The surface this antibody Fv covers, on a J domain-containing protein from Myxococcota, has three parts: a helix with exposed hydrophobic and polar side chains, a neighbouring loop running into another helix, and the C-terminal tail.

The target sequence is MSYREARELARLRHELRQRLLSSHGDGAQAVLARFRQAAEVHSSTSPELRGEYERWKLRFELLMNAPRPN

The starting Fv is VH: EVQLVESGGGLVQPGGSLRLSCAASGFTFSKYVMSWVRQAPGKGPEWVANISPDGSSTHYVDSVKGRFTISRDNAKNSLYLQMNSLRAEDTAVYYCARGMGKSPNLQYWGQGTLVTVSS VL: DIQMTQSPSSLSASVGDRVTVTCRASEFIRYQLNWYQQKPGKAPKVLIYAAFLRKSGVPSRFSGSGSGTDFTLTISSLQPEDFATYYCQQFYLYSTTFGQGTKLEIK

This is the structural model for those sequences.
Amino acid sequence: MSYREARELARLRHELRQRLLSSHGDGAQAVLARFRQAAEVHSSTSPELRGEYERWKLRFELLMNAPRPN
Amino acid sequence: EVQLVESGGGLVQPGGSLRLSCAASGFTFSKYVMSWVRQAPGKGPEWVANISPDGSSTHYVDSVKGRFTISRDNAKNSLYLQMNSLRAEDTAVYYCARGMGKSPNLQYWGQGTLVTVSS
Amino acid sequence: DIQMTQSPSSLSASVGDRVTVTCRASEFIRYQLNWYQQKPGKAPKVLIYAAFLRKSGVPSRFSGSGSGTDFTLTISSLQPEDFATYYCQQFYLYSTTFGQGTKLEIK
């Protein structure tokens, strides 16, 4: 993984933390999609990224599965 | 493999009663909200009732309140719908559906059981 | 209660077409919306959950987008097996509700 690619991953992680921990998942769709794409591109050299994507996705799912009472 | 199998549907007269059952397998039943959803002929689905994973909280669509009771037996992996004071407008296929955790985010559906309320 | 309104109620399309179905919620529901496909005599099948997450095993030609009140299901290249009725569902409230459906027919 190049320095530029590693820096982009760090930026995506930062944005995911903002969207999922501070903003209740708002705007998370595009960032999750970009992280998934990065995990797919690097699947042979950095297979741990798929597991990291699944953990970010799980956090989003937990936020979305806390329904409000009527 | 997640499986939900409904039973107990049939023909009943207005004012009668039926009890529907749903047998669940392939997952830890007690972790999930469960729902009944019905679909009248030619119509879209209508949510009927939800029950929380431990059974402590239930909710109903207004049209069935006081007549229908949702319950579960986590030891038997079973969901139930007691239907009393049945009306013609209750005629539908009744589906058992599994949520996602405590959410009625319905991920799996059974094949349904037909309830016909007719004179 | 939150009303879910689908548009159009029905449409005709040809194999290979790009098809778009919309769903509008009467209140803000963030991403808490599912899309279902239903064929005659069968139970509904979830395609998309949480507005944009594709259920495992669902073909990549199905995609979902939107948040808040306006949501879209897109089929990028219609296949013969895609002729069905499509429903949206909000799970923002514990008292969940469905749209009235969009019937997709062969032209």

Nothing here has been measured, and every structure and outcome is a computed prediction. Binder residues are marked HC or LC for the heavy or light chain and numbered sequentially along each; unmarked residues are the target's.

At the start, LC F52 and LC L53 lie against F60, LC Y31, LC Q32 and LC F91 gather around M64, and LC Y49 hydrogen-bonds to E61. CDR-H3 meets N65 and P67, while CDR-L3 follows the tail.

With HC S103G, LC Y92R and LC L93S, the binder may well bind more avidly, the prediction suggests. The glycine gives up a hydrogen bond to N65, and LC S93 loses the leucine's packing on R68. LC R92 keeps the backbone pairing with R68, though it brings two positive charges close. In return, LC E27 forms a salt bridge to R68, the HC M100 backbone bonds to N65, and LC Q32 bonds to the A66 backbone. These gains probably outweigh the losses, which include the bond from HC N105 to N65, but no single mutation can be credited. All three are carried forward.

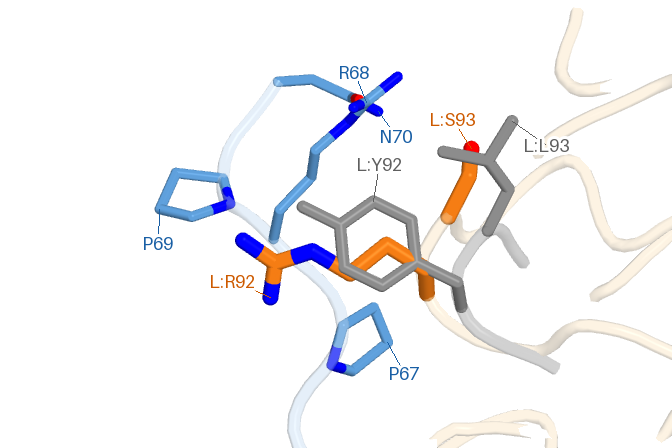
LC Y92R and LC L93S beside P67, R68, P69 and N70, with old side chains gray, new ones orange and target residues blue. Throughout, dashed lines are the polar contacts of just the one model drawn; the description keeps to bonds found in a majority of the models.

In the model, combining HC G103T, LC Y49R and LC R92E renders the binder far less sticky. Arginine near E61 and glutamate near R68 look complementary, yet no reliable complex emerges. Losing the tyrosine's packing and hydrogen bond on E61 may contribute, as may a branched side chain replacing glycine. The mutant is dropped.

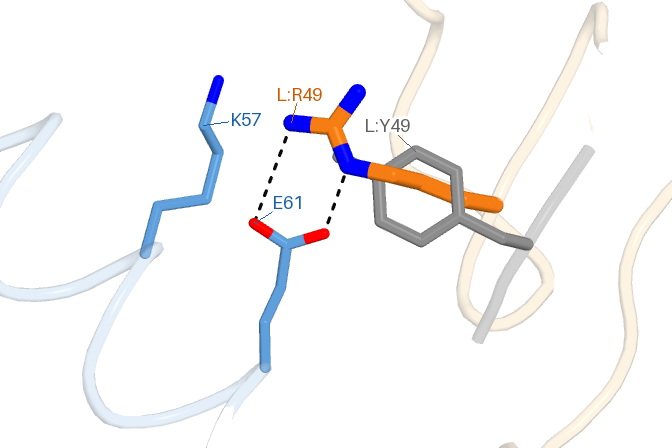
LC Y49R near K57 and E61.

As long as LC R30Y is the only change, the binder is expected to track the best design so far closely. The arginine's hydrogen bond to the H24 backbone gives way to ring packing on H24 and D26. LC Q32 gains a bond to H24, while HC M100 leaves E61. The trade appears even, and the arginine stays.

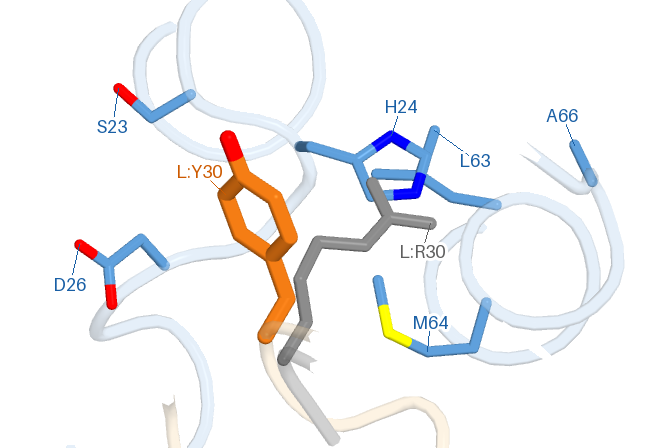
LC R30Y among S23, H24, D26, L63, M64 and A66.

The mutant with HC G103S, LC K55Q and LC R92Y is predicted to perform far worse. The restored serine and tyrosine hydrogen-bond to N65 and R68 again, but the LC E27 salt bridge and the HC M100 backbone bond disappear. LC position 55 has no lasting contact either way, so I suspect the two reversions, without excluding the glutamine. None is kept.

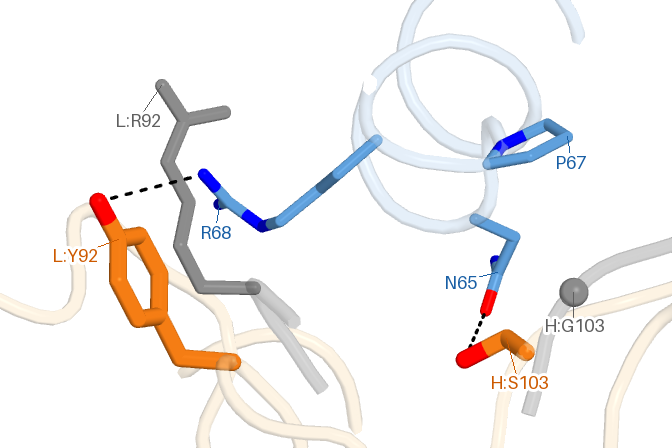
LC R92Y and HC G103S with N65, P67 and R68.

With LC Y49K, LC F52Y and LC L53S, the modelled binder may well bind much less avidly. The original side chains together cover Q29, K57, F60 and E61, and the mutant finds no convincing placement. Lysine and serine would strip much of the nonpolar cover from that helix face, a plausible reason for the loss. This set is discarded.

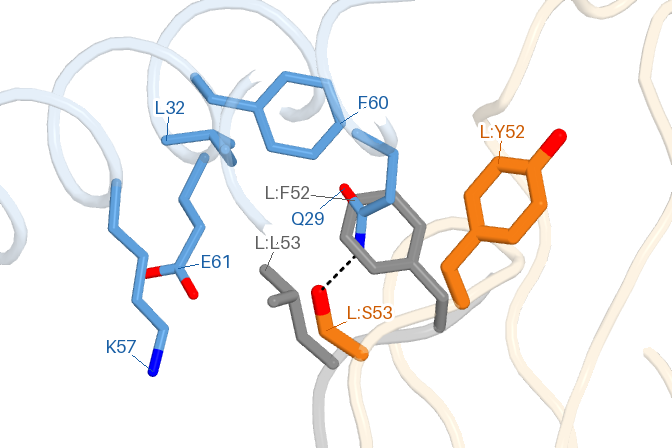
LC L53S and LC F52Y against Q29, L32, K57, F60 and E61.

Together, LC F52W, LC L53Y and LC R92S make the binder far less sticky in the calculation. Larger rings may crowd F60, and serine offers little to pack against R68, but the complex is too uncertain to tell. The best design so far stands.

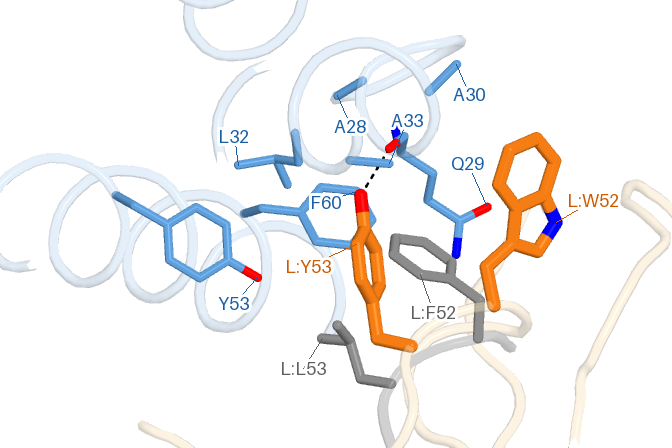
LC L53Y and LC F52W with A28, Q29, A30, L32, A33, Y53 and F60.

With LC F28Y included, predicted binding stays about level. The phenylalanine has no persistent contact, whereas the added hydroxyl reaches D26. A hydrogen bond at the rim probably gains little over bonds to water, and the mutation is not retained.

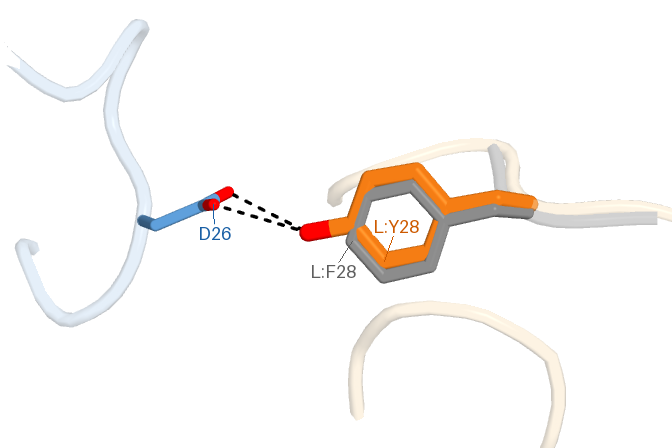
LC F28Y next to D26.

Against the target, the LC F52T mutant is computed to fare far worse than the best design so far. The phenyl ring rests on Q29 and F60, and its replacement alone leaves no dependable binding mode. Threonine is presumably too small and polar to cover that patch, so phenylalanine remains.

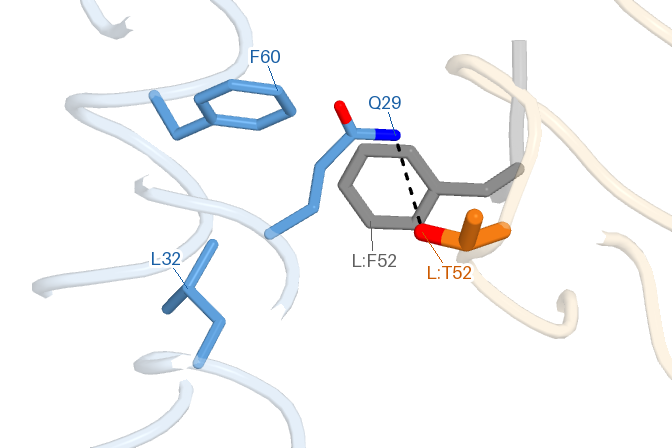
LC F52T facing Q29, L32 and F60.

With HC P104V, HC Q107H and LC R54L, the binder is predicted to bind more avidly. The valine only grazes P67, where proline packed, and the other two positions make no stable contact before or after. HC N105 regains its hydrogen bond to N65, while HC M100 loses packing on E61 and N65. Removing proline may let CDR-H3 settle differently, but the contacts do not really explain the gain. All three mutations join the best design so far.

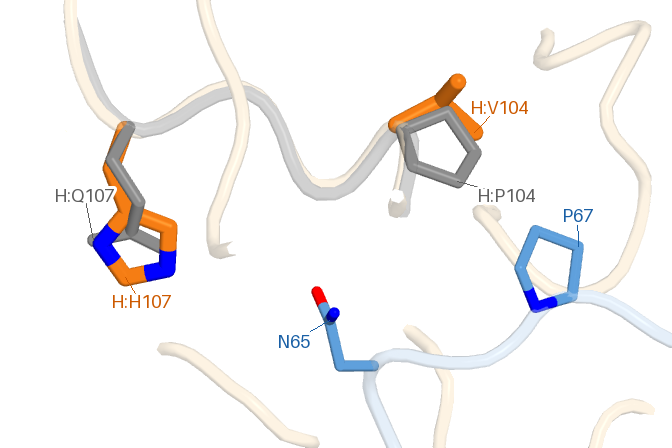
HC P104V and HC Q107H with N65 and P67.

In the model, LC F52L renders the binder far less sticky. Leucine preserves the hydrophobic character beside Q29 and F60, yet no credible complex forms, and it is rejected. Taken with the threonine result, this suggests that the site needs the breadth and flatness of a ring.

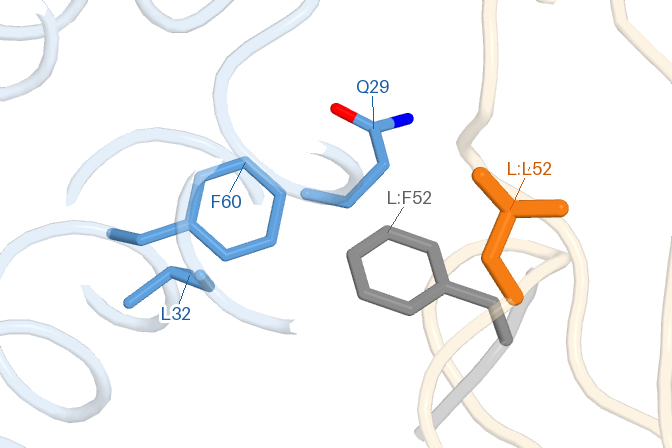
LC F52L facing Q29, L32 and F60.

Carrying LC E27T, LC L53M and LC R92E, the binder is expected to fall far short of the best design so far. Threonine cannot keep the salt bridge to R68, and methionine replaces a leucine fitted against K57, F60 and E61. The new glutamate apparently fails to compensate, though without a trustworthy structure I cannot apportion blame. These mutations are left behind.

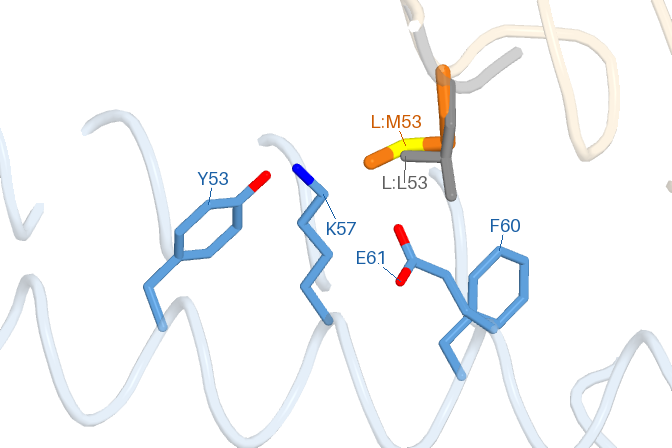
LC L53M among Y53, K57, F60 and E61.

The mutant with HC G101V, LC Y49L and LC F52Y performs far worse in the prediction. Leucine cannot hydrogen-bond to E61, valine adds bulk where glycine brushes N65, and tyrosine adds a hydroxyl to the ring lying on F60. Any of these could account for its unresolved binding mode, and none is adopted.

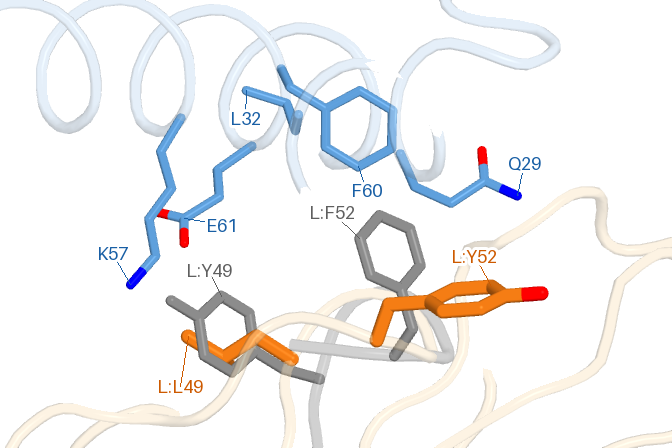
LC F52Y and LC Y49L with Q29, L32, K57, F60 and E61.

With HC G103S, LC R92Y and LC S93L, which restore the starting residues, the modelled binder may well bind far less avidly. Serine bonds to N65 and tyrosine to R68, but the backbone pairing with R68, the LC E27 salt bridge and the bond from LC Q32 to A66 all go. Each return of this serine and tyrosine pair has cost the salt bridge, which hints that the grip on the tail matters more than their own hydrogen bonds. The reversion is set aside.

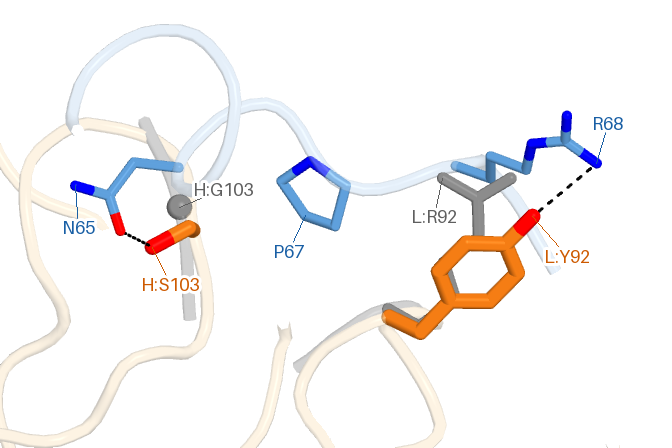
LC R92Y and HC G103S beside N65, P67 and R68.

Introducing HC M100K, HC G103S and HC V104P leaves the binder less sticky, as computed. Serine again bonds to N65, but lysine loses the backbone bond that methionine made there, proline does not hold P67, and LC Q32 lets go of A66. The serine's bond seems insufficient to pay for the rest, and the design stays unchanged.

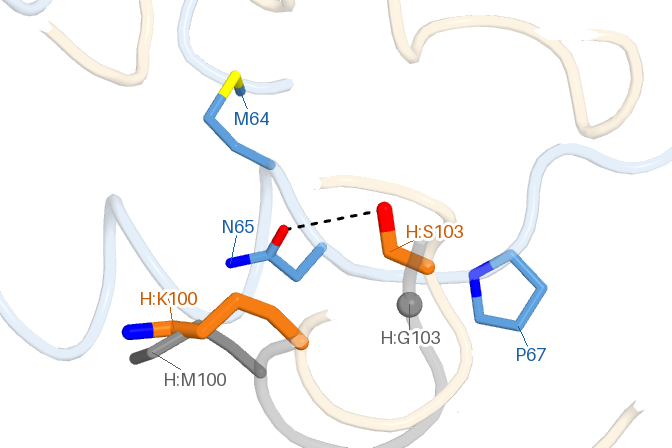
HC G103S and HC M100K near M64, N65 and P67.

When LC R30Y is included in the present background, the binder is predicted to outbind the best design so far. As before, tyrosine trades the bond to the H24 backbone for packing on H24 and D26, LC Y31 contacts G25, and LC Q32 bonds to H24. This time LC Y31 also bonds to the Q29 backbone, and HC M100 has no E61 packing left to lose. Either difference may explain why a formerly neutral mutation now helps. It is kept.

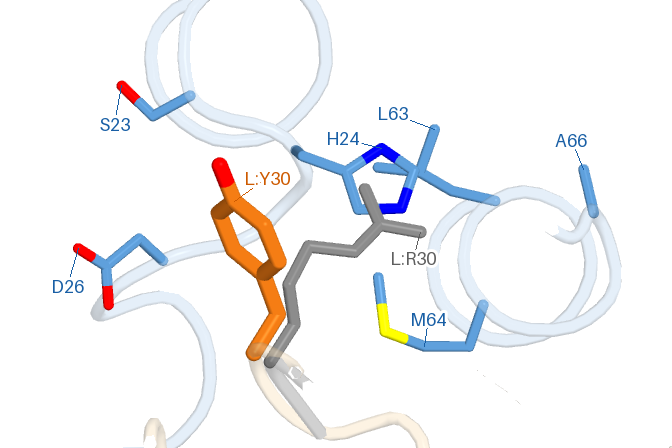
LC R30Y with S23, H24, D26, L63, M64 and A66.

The best design overall combines HC S103G, P104V and Q107H with LC R30Y, R54L, Y92R and L93S. Its interface is modelled with confidence, and it is predicted to bind far better than the starting Fv.

Its sequence is VH: EVQLVESGGGLVQPGGSLRLSCAASGFTFSKYVMSWVRQAPGKGPEWVANISPDGSSTHYVDSVKGRFTISRDNAKNSLYLQMNSLRAEDTAVYYCARGMGKGVNLHYWGQGTLVTVSS VL: DIQMTQSPSSLSASVGDRVTVTCRASEFIYYQLNWYQQKPGKAPKVLIYAAFLLKSGVPSRFSGSGSGTDFTLTISSLQPEDFATYYCQQFRSYSTTFGQGTKLEIK

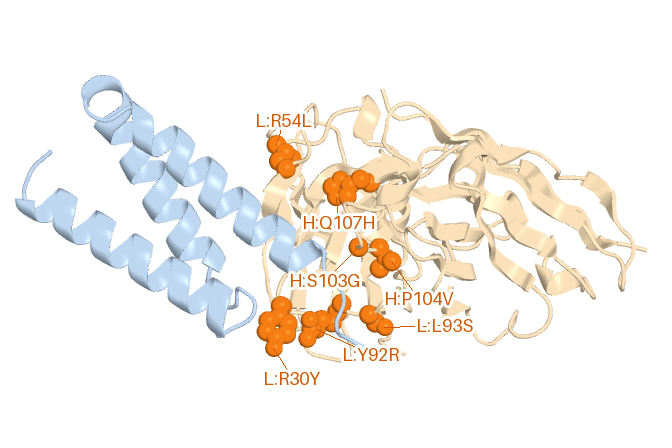
The whole final complex, with the target pale blue, the binder pale orange and side chains that differ from the start as orange spheres.

On the helical face, the predictions favor a phenyl ring at LC 52 against Q29 and F60, the clearest requirement because smaller replacements fail on their own. Beside it they favor LC L53 for nonpolar packing and LC Y49 for bonding to E61, although these were only changed in combinations. LC Y31, LC Q32 and LC F91 cover M64 and were never varied. At the loop, tyrosine at LC 30 can help by packing on H24 and D26, depending on the background.

Along the tail, the favored arrangement has the acidic LC E27 paired with R68, LC R92 bonded to R68 backbone to backbone, and a small serine at LC 93. Glycine at HC 103 and valine at HC 104 accompany it, with HC N105 bonding to N65; these preferences come from grouped mutations. The predictions argue against shrinking LC F52, remodelling several residues over F60 and E61 at once, choosing charges merely because an opposite charge is near, and gaining a side-chain hydrogen bond at the expense of the network around A66 and R68.